# Fitting a nanobody to an acyl carrier protein

Let's begin with a serine. Our target is a bacterial acyl carrier protein, and in this family the serine of the Asp-Ser-Leu motif bears the arm that holds acyl chains. Our site runs from that serine along a helix of nonpolar and acidic side chains, and takes in some neighbouring surface.

Here is the target: MTVTANETFAADAVAAHLKQFIVDALFIDMEPAEITDDMLLGTDVGVDSLGFAELLAHLEDEYGISVTDGEFVPDNFATVGRIVALVGRKLAG

And here is our starting binder, a nanobody of 115 residues: EVQLVESGGGLVQAGESLRLSCAASGSLASSYFIGWYRQPPGKQREGVAAIDSKGRTFYAESVKGRFAISKANAKNTVYLQMNSLRPEDTAVYYCKVLQQGDYYWGQGTQVTVSS

Numbering is sequential along each chain, without antibody conventions. Every structure and outcome here is computed, by comparing predicted complexes, and none is measured.

At the outset, the binder's CDR1 lays Tyr32 and Phe33 on the helix. In CDR2, Phe58 packs beside them, while Lys54 and Arg56 reach for acidic groups. Framework Tyr37 and CDR3's Lys96 converge on the target's Glu54. We compare each variant with the best design so far, which I'll call the incumbent.

## K54R

Carrying K54R, the binder is predicted to attach to the target with about equal firmness. This CDR2 lysine forms a salt bridge with the target's Glu60 and a hydrogen bond with its Ser66. Arginine, also long and positive, does the same jobs. We keep the lysine.

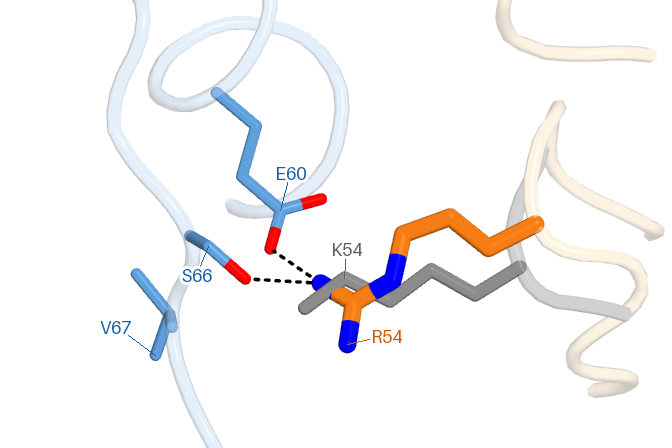
K54R, with the old side chain in gray, the new one in orange, and the target's Glu60, Ser66 and Val67 in blue. Here and below, any dashes link polar atoms that lie close in one sampled model; a bond that most other predictions lack is treated as absent in the text.

## L98I

Where L98I is made, the binder's predicted affinity is essentially preserved. The CDR3 leucine rests against the target's Glu54, whereas isoleucine, branching closer to the backbone, only grazes that residue and nearby Ala57 and Asp61. Elsewhere, binder Tyr32 leaves target His58 and binder Tyr37 meets target Phe27. Gains and losses may cancel, and the incumbent stays.

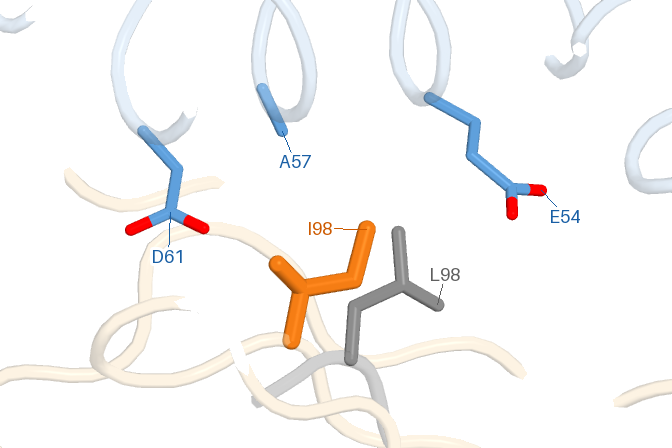
L98I beside the target's Glu54, Ala57 and Asp61.

## Q100G

The computed consequence of Q100G is largely preserved binding. This CDR3 glutamine only brushes the target's Asp61, so there is presumably little to lose when glycine makes no lasting contact. The hydrogen bond from binder Tyr32 to target His58 also goes, at no evident cost. We retain glutamine.

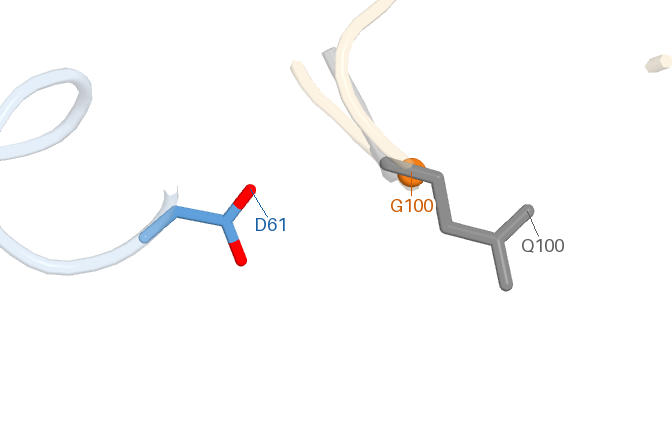
Q100G near the target's Asp61.

## F33I

With F33I in place, predicted binding is weaker than for the incumbent. Isoleucine at this CDR1 position touches the same target residues as phenylalanine: Ala53, Glu54 and Ala57. But alanines leave a shallow surface on a helix, which a broad ring probably covers better than a compact, branched group. Next door, binder Tyr32 also loses its hold on target Ala57 and His58. We set this variant aside.

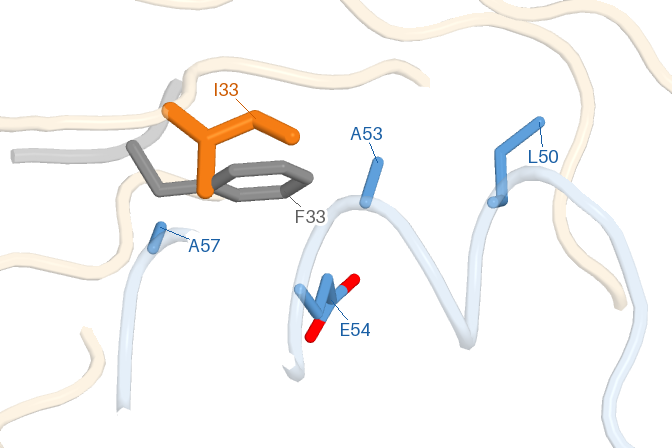
F33I against the target's Leu50, Ala53, Glu54 and Ala57.

## R56I

Following R56I, modelled affinity is maintained at roughly the incumbent's level. Yet the CDR2 arginine has salt bridges to the target's Glu60 and Asp69 and a hydrogen bond to its Val67 backbone, and isoleucine holds on to nothing. The binder shifts, bringing framework Tyr37 and Gln44 against target Phe27. That may compensate, or the salt bridges may be worth little in competition with water. Arginine stays.

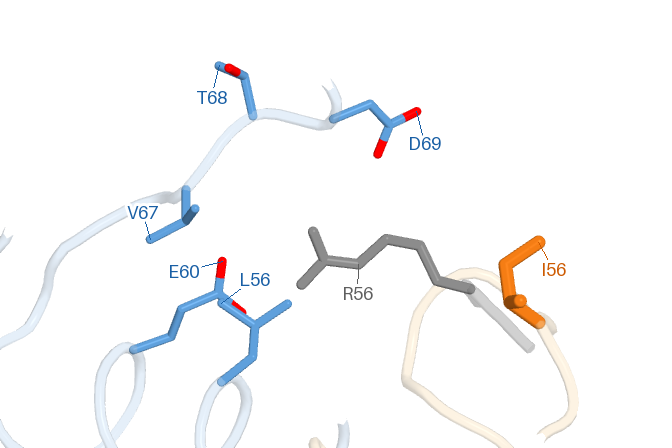
R56I with the target's Glu60, Val67 and Asp69.

## D102K

Under D102K, the predicted interaction is essentially undisturbed. You might expect an acidic target to reward a switch from negative to positive, but neither side chain at this CDR3 position keeps contact with it. Binder Tyr32 again lets go of target Ala57 and His58, and the incumbent stands.

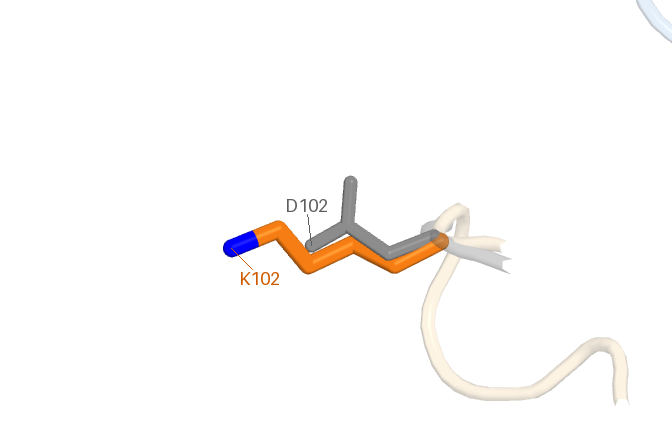
D102K, with no target residue close enough to be drawn.

## R56G

Carrying R56G, the binder is expected to attach about as firmly as the incumbent. Now the whole CDR2 side chain is gone, along with its links to target Glu60, Val67 and Asp69. The binder resettles, with its Gln44 on target Phe27 and its Leu98 on target Ala57 and Asp61. The arginine looks dispensable, but removing it gains nothing, so it remains.

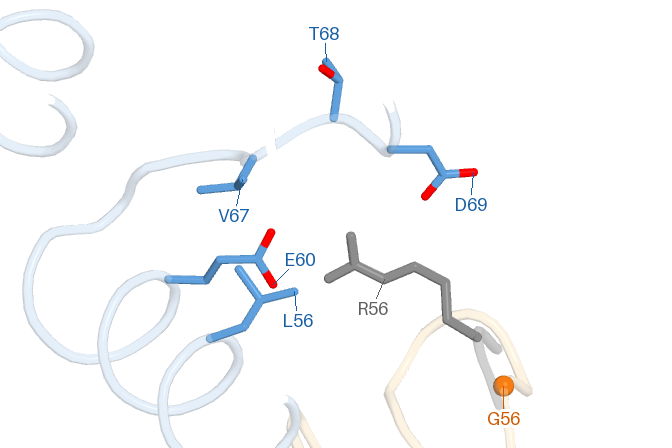
R56G with the target's Glu60, Val67 and Asp69.

## F58M

Where F58M is made, the binder's computed affinity slips. The CDR2 phenylalanine lies against the target's Ala53 and Phe72. Methionine keeps those partners and even reaches target Ser49, our opening serine, while binder Tyr32 and Leu98 rearrange their contacts. A plausible reading is that a flexible chain fits this surface less well than a rigid ring. We keep phenylalanine.

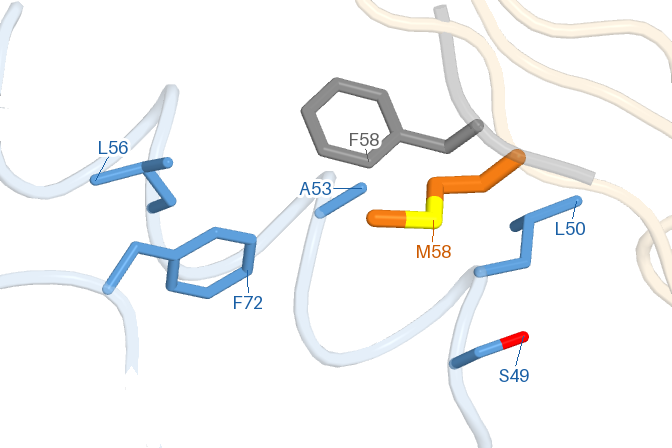
F58M among the target's Ser49, Leu50, Ala53 and Phe72.

## Y32R

The predicted consequence of Y32R is greatly strengthened binding. The CDR1 tyrosine lies on the target's Ala57, His58 and Asp61, with a hydrogen bond to His58 that we have seen disappear readily. Arginine instead lies along target Glu60 and Asp61 and forms a salt bridge with the latter. Matching a positive group to this acidic end of the helix probably contributes to the gain.

The effects spread, too. Binder Tyr37 and Gln44 settle on target Phe27, binder Lys54 switches from target Glu60 to Asp69, and binder Arg56 also releases Glu60. This variant becomes the incumbent, and Arg32 is carried forward.

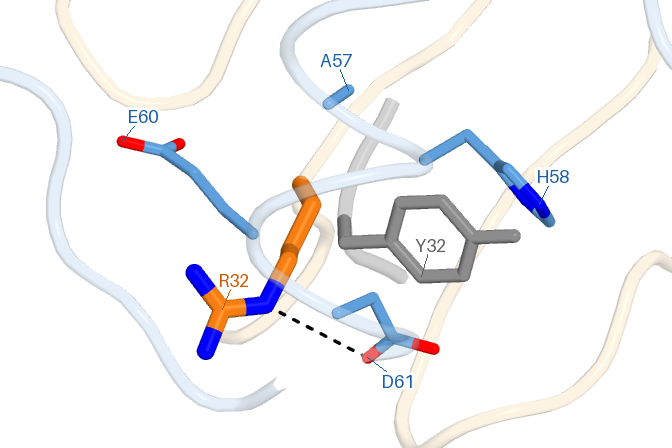
Y32R beside the target's Ala57, His58, Glu60 and Asp61.

## F58V

With F58V in place, modelled binding is far weaker than for the new incumbent. In that incumbent, binder Phe58 covers the target's Leu50 and Ala53. Valine touches these and adjacent Ser49, but presumably buries much less of them. The salt bridge from binder Lys54 to target Asp69 is lost, as is a hydrogen bond the incumbent makes from its Tyr103 to target His58. Phenylalanine stays.

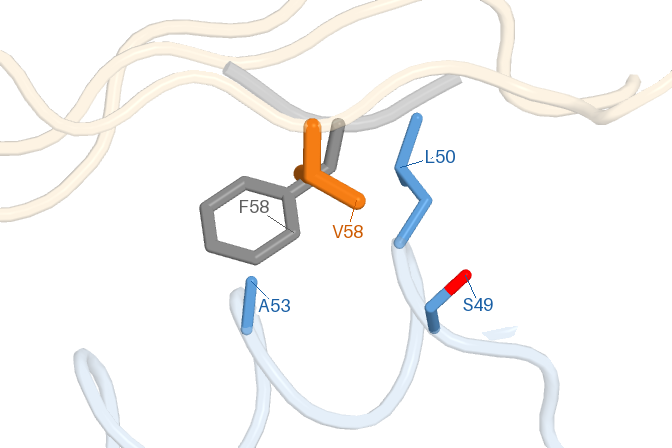
F58V against the target's Ser49, Leu50 and Ala53.

## F33V

Following F33V, predicted affinity decreases sharply relative to the incumbent. Where the CDR1 ring spans the target's Ala53, Glu54 and Ala57, valine reaches only Ala57, and binder Tyr103 loses its hydrogen bond to target His58. As with isoleucine, a smaller side chain seems to leave the helix poorly covered. We discard the substitution.

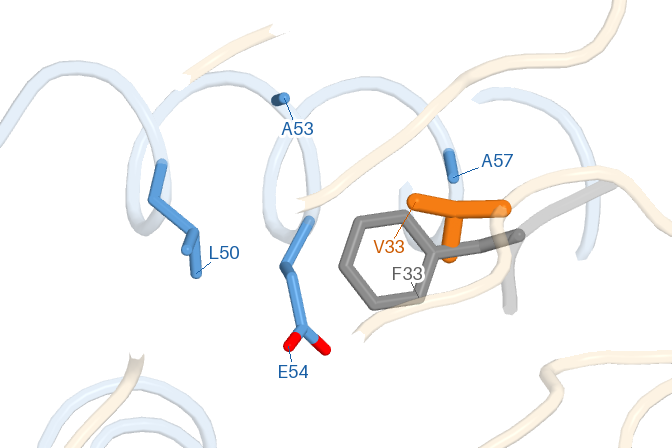
F33V with the target's Leu50, Ala53, Glu54 and Ala57.

## R56F

R56F leaves the computed interaction more or less undisturbed. By now the CDR2 arginine bridges only to the target's Asp69, and phenylalanine gives that up without finding a stable partner. Branched, absent and aromatic side chains have all been tolerated here, which suggests the position bears little load. The incumbent is unchanged.

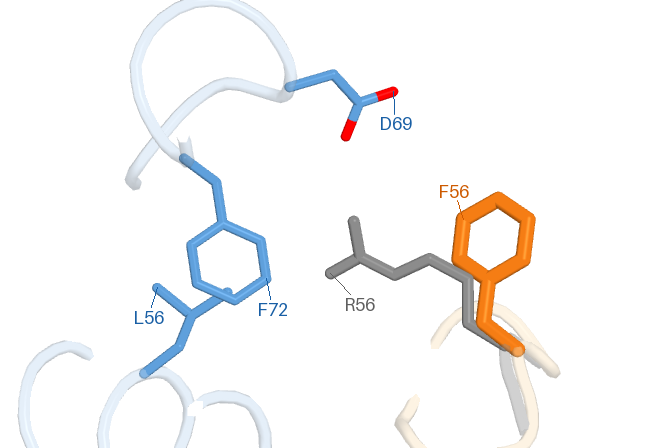
R56F near the target's Leu56, Asp69 and Phe72.

## F33W

Carrying F33W, the binder is predicted to attach more firmly. Tryptophan keeps phenylalanine's contacts with the target's Ala53, Glu54 and Ala57 and extends from CDR1 to target Leu50, which binder Ala50 no longer touches. Binder Tyr103 also gains packing against target His58. The larger ring system probably covers the shallow helix face more completely, consistent with the cost of smaller residues. This is our new incumbent, with both Arg32 and Trp33.

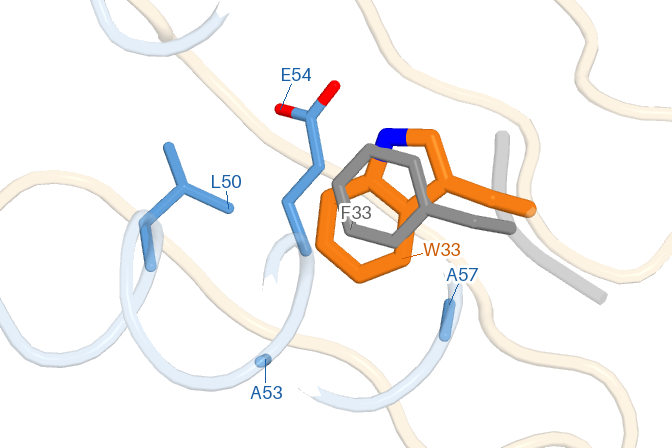
F33W against the target's Leu50, Ala53, Glu54 and Ala57.

## W33K

Where W33K is made, predicted affinity falls steeply. Tryptophan stretches from the target's Leu50 to its Ala57, but with lysine the binder cannot be placed reliably, so we have no new contacts to interpret. I would infer that a thin, charged chain is a poor cover for leucine and alanines, even with target Glu54 nearby. We keep tryptophan.

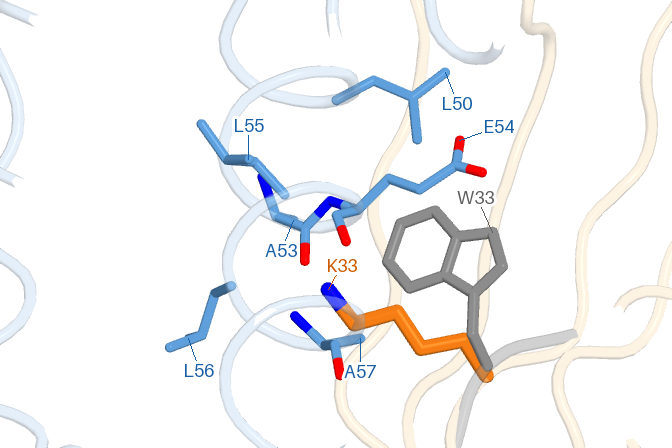
W33K, laid onto the earlier design's pose, with the target's Leu50, Ala53, Glu54 and Ala57.

## Y103I

The modelled consequence of Y103I is weakened binding. The CDR3 tyrosine both leans on the target's His58 and hydrogen bonds to it. Isoleucine, lacking ring and hydroxyl, sits on target Asp24 and Ala25 instead, and the binder moves. Its Arg32 trades the salt bridge with target Asp61 for one with Glu62, its Trp33 leaves target Leu50, and its Gln44 leaves target Phe27. New hydrogen bonds elsewhere apparently do not make up the difference, so tyrosine stays.

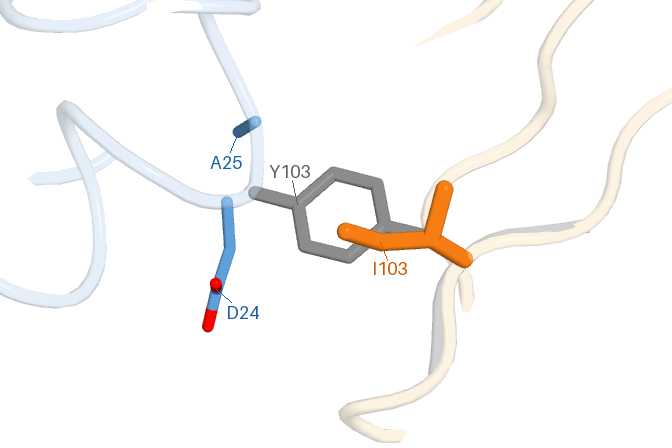
Y103I, with the old binder laid onto the new pose, beside the target's Asp24 and Ala25.

## F58W

With F58W in place, predicted binding is about the same as for the incumbent. Tryptophan keeps this CDR2 position's contacts with the target's Leu50 and Ala53 and adds its Ser49 and Phe72, while binder Tyr103 loses its packing on target His58. A ring seems to be what matters here, with no clear reward for extra size. We retain phenylalanine.

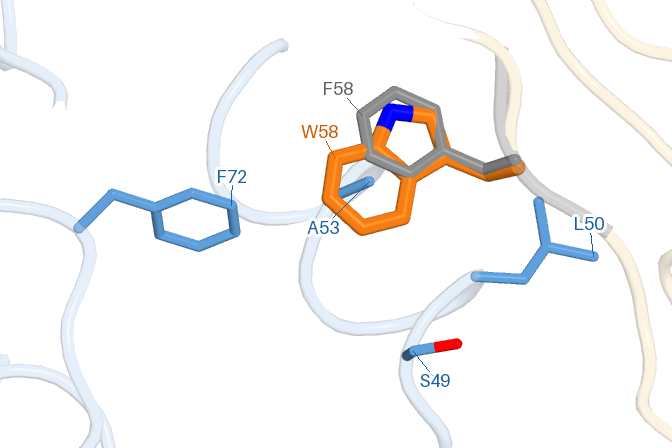
F58W among the target's Ser49, Leu50, Ala53 and Phe72.

## What this target asks of a binder

The best design overall carries Y32R and F33W. Its interface is modelled with confidence, and it is predicted to bind far more strongly than the starting nanobody.

Here is its sequence: EVQLVESGGGLVQAGESLRLSCAASGSLASSRWIGWYRQPPGKQREGVAAIDSKGRTFYAESVKGRFAISKANAKNTVYLQMNSLRPEDTAVYYCKVLQQGDYYWGQGTQVTVSS

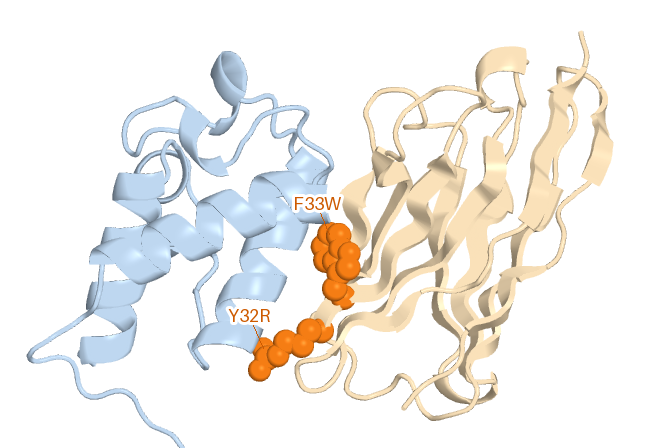
The final complex, with the target in pale blue, the binder in pale orange, and the side chains from Y32R and F33W as orange spheres.

So what do the predictions favor? First, aromatic cover for the target helix from Leu50 to Ala57. Tryptophan is the best residue tried at binder position 33, and either phenylalanine or tryptophan serves at binder position 58. Second, they favor a well-placed positive charge, with binder Arg32 facing target Glu60 and Asp61. Third, they favor keeping binder Tyr103 on target His58.

Around this core, binder Tyr37 and Lys96 engage target Glu54, while the binder's framework residues Tyr37, Gln44, Arg45 and Trp105 gather around target Phe27, though no substitution tests those positions. The changes tried at binder positions 54, 56, 98, 100 and 102 make little predicted difference, even when salt bridges are lost.

The predictions argue against replacing the rings at binder positions 33, 58 and 103 with aliphatic side chains, and against lysine at 33. For this acidic target, they favor positive charge where it meets the helix's acidic end, and broad rings over its nonpolar face.